The target is the lichenan-specific phosphotransferase enzyme IIB component from Bacillota.

Target sequence: MKNIMLMCNAGMSTSVLVRKMERVVEERNLELTIWAISETDFEKNWRKADAILLGPQVNYMKDKVIETVGDNVSVAVIDIVDYGRMNGEKVLDLAISLL

Starting binder sequence: SEEEIDRAADPPEAVEARRMIREKIEETKRELAEAEGEGGRDGRREARRLRHRLRLLRLELAFMEWAKRLLRREAEEAAAQ

Modelled complex:
């Protein structure tokens, strides 16, 4: 079971995106767990993730996140268009490409 | 059409996300007022925590509003093609 973690400032908007992504996981019968955190929860939770997706609003944290997780976890920033549209399928495809 | 541009720029899920953030901001403001009214060491600590949370919520909302403007620009360009 692979764990995909989404992060943004407060974690509110990513909760909607997670629900959209979970629908695609069910439709495709994938073995994935998806969850969202705020930036303040990153340090205590990142070790649970197999891949981390950053909301575009925390793009400035990308280098710090990569430095912290090293080779243990792949990190990518969600495209602003896909995030703004809450496009769960495209964001899930990005997450899968990291696994 | 204006309706097609609005739908492309602002799907229901994005509207829902912004609504949820706005509701949480109002809830957090009420909690902050209670913490400030309580006072003392515990009240001041809670107030600082809630102010930081409000800052993060406001940043998240601002980015969602900016994303909507970006998506609207793209939809208008596509409609003009």
């Amino acid at each position: 079971m692979k764990n995909i973690m989404l992060m943004c400032n407060a974690g509110m908007s990513t909760s909607v995106l997670v629900r959209k992504m979970e629908r695609v996981v069910e439709e495709r019968n994938l073995e994935l767990t998806i969850w969202a955190i705020s930036e303040t929860d990153f340090e205590k939770n990142w070790r649970k993730a197999d891949a981390i997706l950053l909301g575009p609003q925390v793009n400035y944290m990308k280098d710090k996140v990569i430095e912290t997780v090293g080779d243990n976890v792949s990190v990518a920033v969600i495209d602003i268009v896909d995030y703004g549209r809450m496009n769960g399928e495209k964001v899930l495809d990005l997450a899968i490409s990291l696994l | 059409s204006e309706e097609e541009i609005d739908r492309a720029a602002d799907p229901p899920e994005a509207v829902e996300a912004r609504r949820m953030i706005r509701e949480k901001i109002e809830e957090t403001k009420r909690e902050l007022a209670e913490a400030e009214g309580e006072g003392g060491r515990d009240g001041r600590r809670e107030a600082r925590r809630l102010r930081h949370r409000l800052r993060l919520l406001r940043l998240e909302l601002a980015f969602m509003e900016w994303a909507k403007r970006l998506l609207r620009r793209e939809a208008e360009e596509a409609a003009a093609q």

All structures and binding effects described here are computed rather than measured, and they may be mistaken.

## Variant 1: position 56

This variant has tryptophan in place of the binder's Leu56, which rests against target Asn9 and Glu39. The substitution appears to lower predicted affinity, and the starting design remains the running best. No reliable pose emerges, so new contacts cannot be read. The indole ring may be too bulky here.

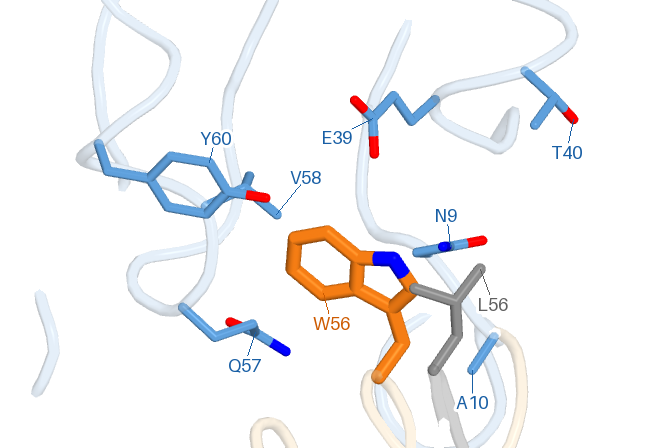
Tryptophan in place of Leu56 near target Asn9 and Glu39, with the old side chain gray, the new one orange and target residues blue. These views use one predicted model apiece and draw its polar contacts as dashes; some don't hold up in repeat predictions, and the text doesn't count them.

## Variant 2: positions 60, 63 and 67

Glutamine in place of Glu60 is combined with tryptophan in place of Phe63 and valine in place of Ala67. Glu60 hydrogen-bonds to the target backbone from Ala10 to Ser13, and to the Ser13 side chain. Phe63 lies against target Pro56 and Gln57, while Ala67 grazes Ile80 and Gly84.

With these substitutions introduced, predicted affinity falls, and none is kept. The binder's placement is uncertain. Losing the Glu60 charge could weaken its hydrogen bonds, but the three effects cannot be separated.

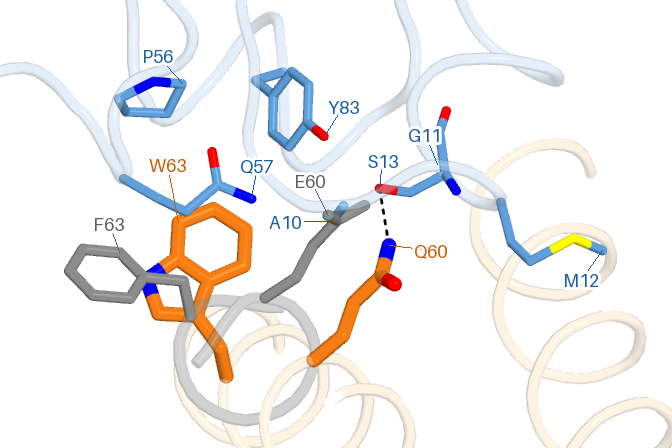
Glutamine in place of Glu60 and tryptophan in place of Phe63, with target Ala10 to Ser13, Pro56 and Gln57.

## Variant 3: position 60

Threonine in place of Glu60 alters only the residue bonded to target Ala10 through Ser13. In a word, the prediction is worse, and the substitution is dropped. The model finds no dependable binding arrangement. A carboxylate is well suited to accepting hydrogen bonds from a run of backbone amides, and short, neutral threonine probably cannot do the same.

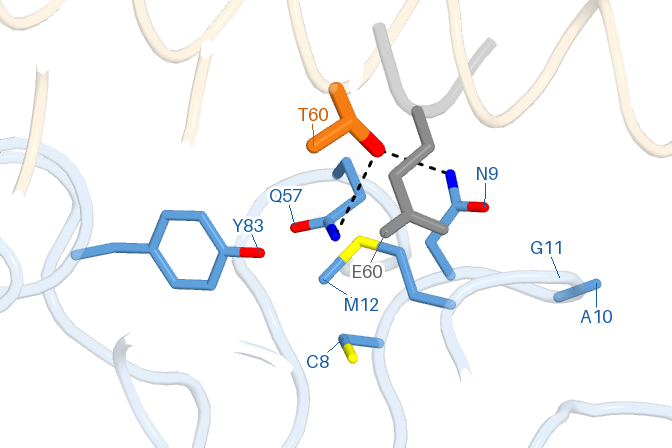
Threonine in place of Glu60, near target Cys8 to Met12.

## Variant 4: position 16

Tryptophan in place of Glu16 changes a residue in the binder's second helix that forms a salt bridge with target Arg19. All told, the variant is predicted to bind more weakly and is set aside. Its pose is unresolved, but tryptophan cannot form the salt bridge, a likely reason for the loss.

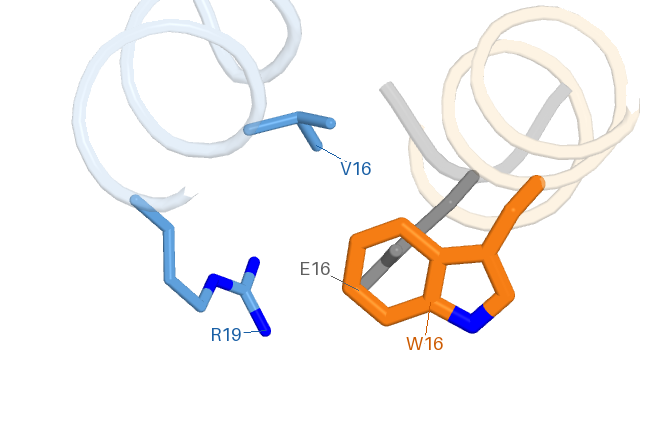
Tryptophan in place of Glu16, beside target Val16 and Arg19.

## Variant 5: position 74

Valine in place of Glu74 alters a residue in the binder's third helix that only brushes target Val81 and Arg85. This seems to raise predicted affinity, and the variant becomes the running best. Val74 makes no persistent contact with the target, so the contacts do not explain the gain.

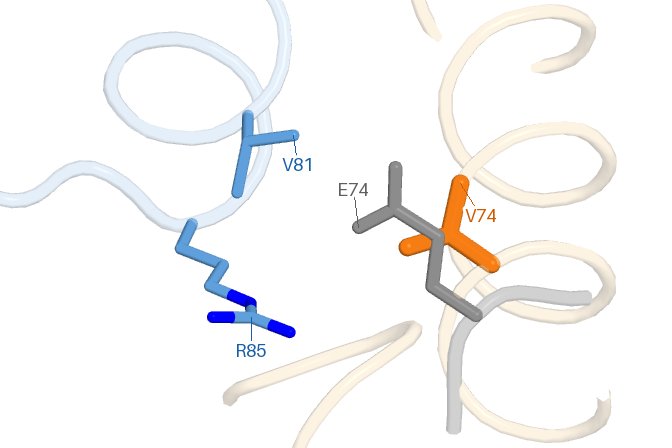
Valine in place of Glu74, with target Val81 and Arg85.

## Variant 6: positions 56, 60 and 63

The running best receives asparagine in place of Leu56, lysine in place of Glu60 and tryptophan in place of Phe63. Leu56 touches target Asn9, Ala10 and Glu39, Glu60 bonds to Ala10 through Ser13, and Phe63 meets Pro56, Gln57 and Ile80.

With all three present, computed affinity drops sharply, and they are discarded. No trustworthy pose results. Lysine should be a poor partner for backbone amides, although the other substitutions may share responsibility.

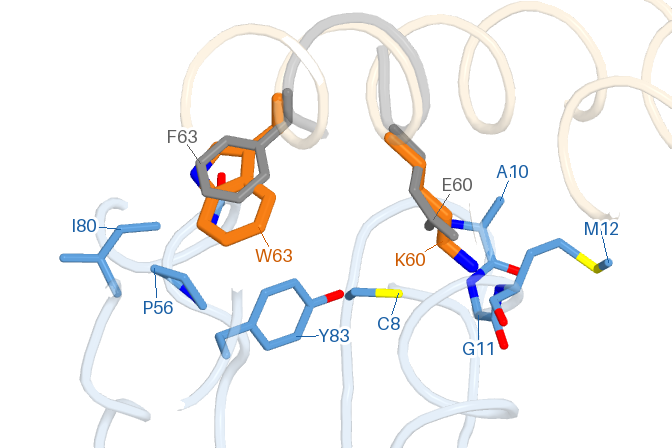
Lysine in place of Glu60 and tryptophan in place of Phe63, laid onto the earlier design's pose near target Ala10 to Met12, Pro56 and Gln57.

## Variant 7: position 70

Phenylalanine in place of Leu70 changes a side chain that sits against target Ile80. The predicted result is, in short, better, and this variant is the new running best. Phe70 keeps the same partner, and its broader ring may cover the nonpolar isoleucine more fully.

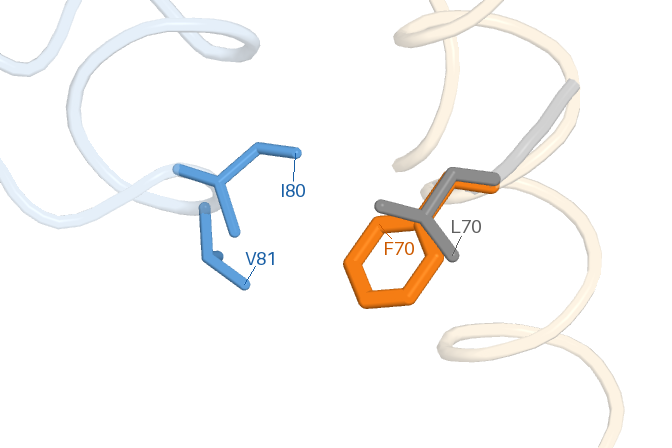
Phenylalanine in place of Leu70, beside target Ile80 and Val81.

## Variant 8: positions 13, 14 and 63

This variant has aspartate in place of Glu13, glutamate in place of Ala14 and leucine in place of Phe63. Glu13 forms a salt bridge with target Lys20 and touches Met86, and Ala14 skims Gly84 and Met86. Phe63 contacts target Pro56, Gln57, Ile80 and Tyr83.

Overall, the variant is expected to bind far more weakly and is not retained. The model cannot place it with confidence. A shorter acid at 13, crowding at 14 or loss of the ring at 63 could each contribute.

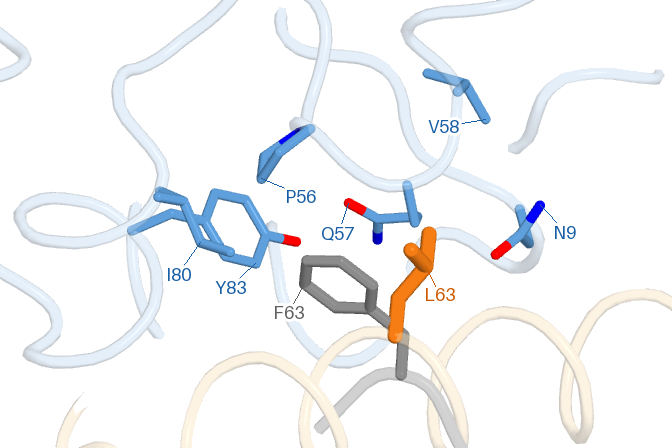
Leucine in place of Phe63, laid onto the earlier design's pose near target Pro56, Gln57, Ile80 and Tyr83.

## Variant 9: position 8

Glutamate in place of Ala8 alters a residue in the binder's first helix whose backbone hydrogen-bonds to target Arg85. Predicted affinity seems to stay about where it was, and the running best stands. Glu8 preserves that bond and adds a salt bridge with Arg85. Such a pair may gain little if water competes for both charges.

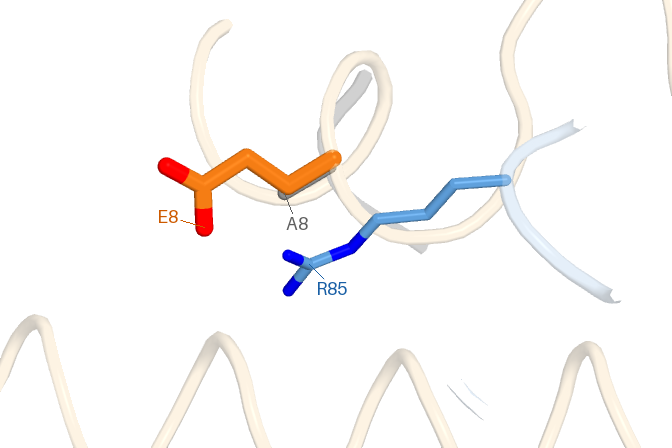
Glutamate in place of Ala8, beside target Arg85.

## Variant 10: position 15

Arginine in place of Val15 changes a binder residue with no lasting target contact. With arginine introduced, modelled affinity holds roughly steady, and the substitution is not kept. Arg15 also stays clear of the target, which probably accounts for the result. Elsewhere, binder Met64 gains contact with target Met86, to no evident benefit.

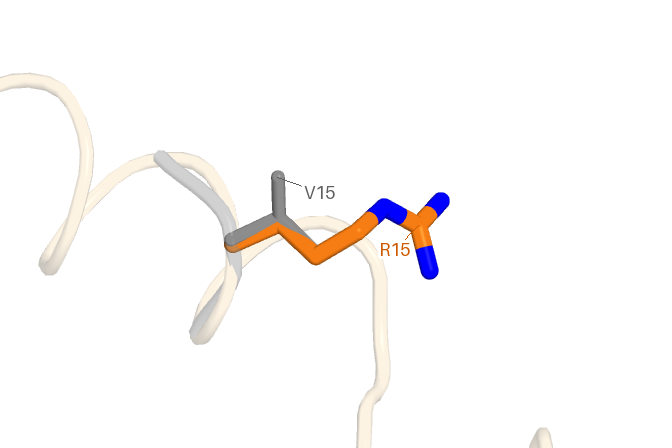
Arginine in place of Val15, with no target residue close enough to draw.

## Variant 11: positions 13, 20 and 56

Lysine in place of Glu13 comes with isoleucine in place of Met20 and phenylalanine in place of Leu56. Glu13 pairs with target Lys20, Met20 lies on Met12 and Val16, and Leu56 meets Asn9, Ala10 and Glu39.

Put briefly, the prediction is much worse, and the running best is unchanged. No pose is well supported. Lys13 could repel target Lys20, and Phe56 may crowd its site as tryptophan possibly does, but neither effect is isolated.

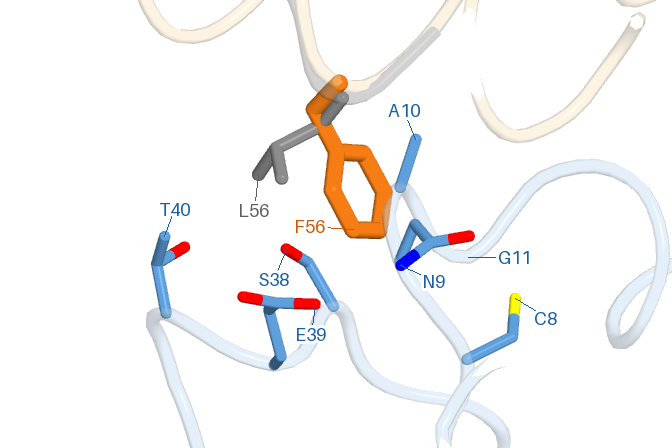
Phenylalanine in place of Leu56, laid onto the earlier design's pose near target Asn9, Ala10 and Glu39.

## Variant 12: positions 2, 8 and 67

This variant has arginine in place of Glu2, glutamate in place of Ala8 and leucine in place of Ala67. Of the old residues, only Ala8 engages the target steadily, through its backbone bond to Arg85.

On balance, the variant is predicted to bind more strongly, and all three substitutions enter the running best. Leu67 packs against target Ile80 and Gly84, Glu8 only grazes Arg85, and Arg2 has no stable partner on the target. Binder Met64 loses contact with target Tyr83. The added nonpolar packing of Leu67 is a plausible cause, especially as Glu8 alone changes little, but Leu67 is not tested separately.

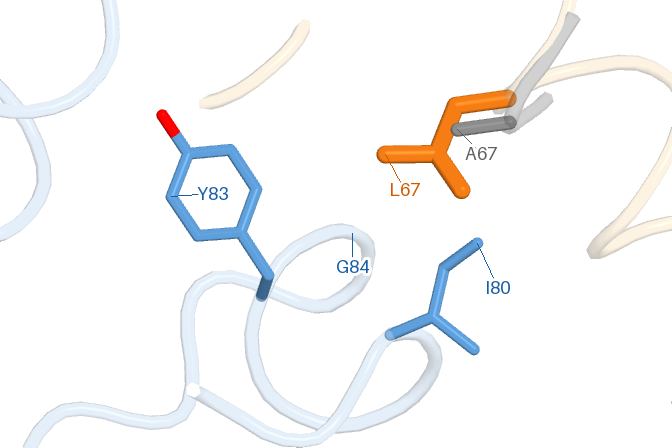
Leucine in place of Ala67, with target Ile80, Tyr83 and Gly84.

## Variant 13: position 20

Leucine in place of Met20 alters the binder side chain resting on target Met12 and Val16. This appears to leave predicted affinity much the same, and methionine stays. Leu20 makes only glancing contact with target Met12, Val16 and Arg19, suggesting that this position tolerates somewhat looser packing.

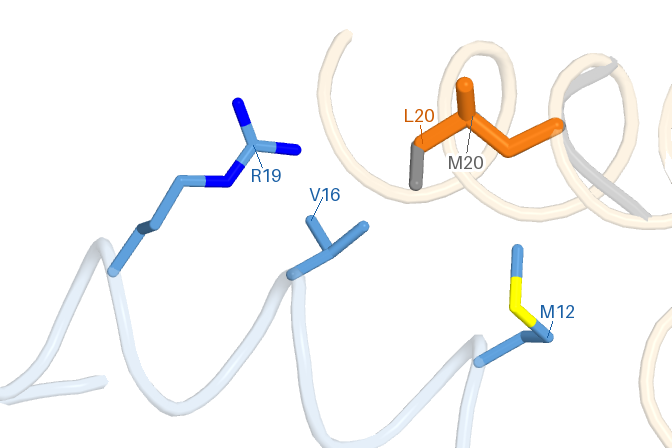
Leucine in place of Met20, near target Met12, Val16 and Arg19.

## Variant 14: position 68

Proline in place of Lys68 changes a third-helix residue that has no sustained target contact. With proline introduced, computed affinity rises, and the variant becomes the running best. Pro68 does not engage the target either, although binder Glu8 now packs against target Arg85. Proline usually disrupts helices, and the contacts offer no clear explanation for the gain.

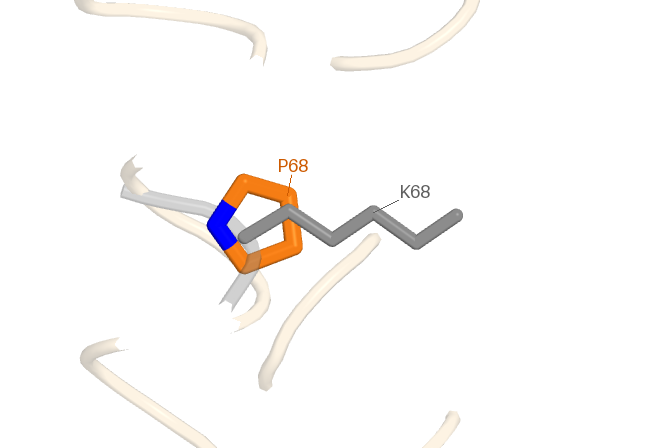
Proline in place of Lys68, with no target residue close enough to draw.

## Variant 15: position 74

Leucine in place of Val74 lengthens a binder side chain that makes no regular contact with the target. In a word, the predicted effect is neutral, and valine is retained. Leu74 just reaches target Val81, probably too lightly to matter.

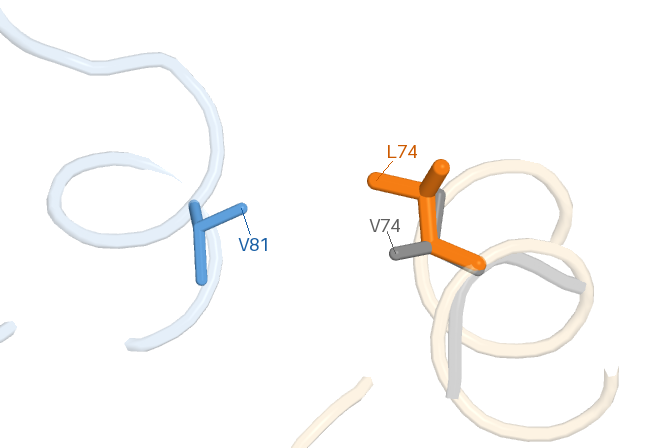
Leucine in place of Val74, near target Val81.

## Variant 16: position 62

Glycine in place of Ala62 removes a methyl group from a binder residue lacking steady target contact. All told, the variant is predicted to bind about as well as the running best, which stays unchanged. Gly62 likewise has no target partner, which likely explains the indifference.

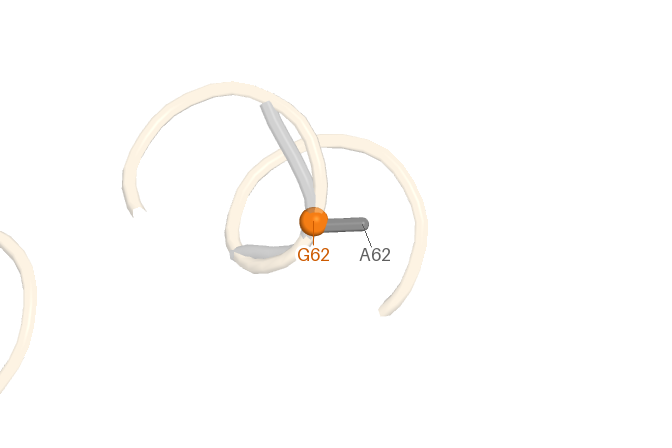
Glycine in place of Ala62, with no target residue close enough to draw.

## The final design and the target's preferences

The best design overall is variant 14, which carries Arg2, Glu8, Leu67, Pro68, Phe70 and Val74. It is predicted to bind far better than the starting design, with a confidently modelled interface.

Final binder sequence: SREEIDREADPPEAVEARRMIREKIEETKRELAEAEGEGGRDGRREARRLRHRLRLLRLELAFMEWLPRFLRRVAEEAAAQ

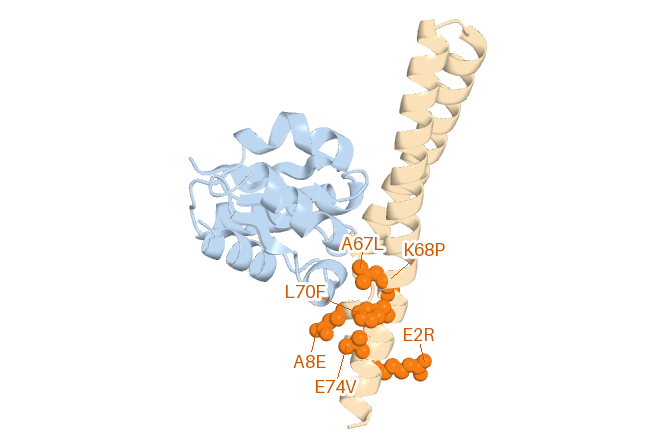
The whole final complex, with the target pale blue, the binder pale orange and side chains that differ from the start as orange spheres.

The predictions favor glutamate at binder position 60, hydrogen-bonded to the target backbone from Asn9 to Ser13. They also favor acidic residues facing the target's basic ones, with Glu16 opposite Arg19 and, on less direct evidence, Glu13 opposite Lys20. Pairing Glu8 with target Arg85 adds little by itself.

Nonpolar side chains carry much of the remaining interface. Binder Phe63, Trp66, Leu67 and Phe70 gather around target Ile80, with phenylalanine preferred to leucine at 70, and Leu71 covers target Val81 and Gly84. Methionine or leucine serves at position 20, facing target Met12 and Val16, while position 56 favors leucine beside target Asn9 and Glu39. The predicted gains from Val74 and Pro68 lack a clear structural basis and may not transfer to other designs.

The predictions argue against replacing Glu60, giving up the Glu16 salt bridge or putting tryptophan at 56. Changes to Glu13 and Phe63 also warrant caution, although they appear only in combinations that score below the running best.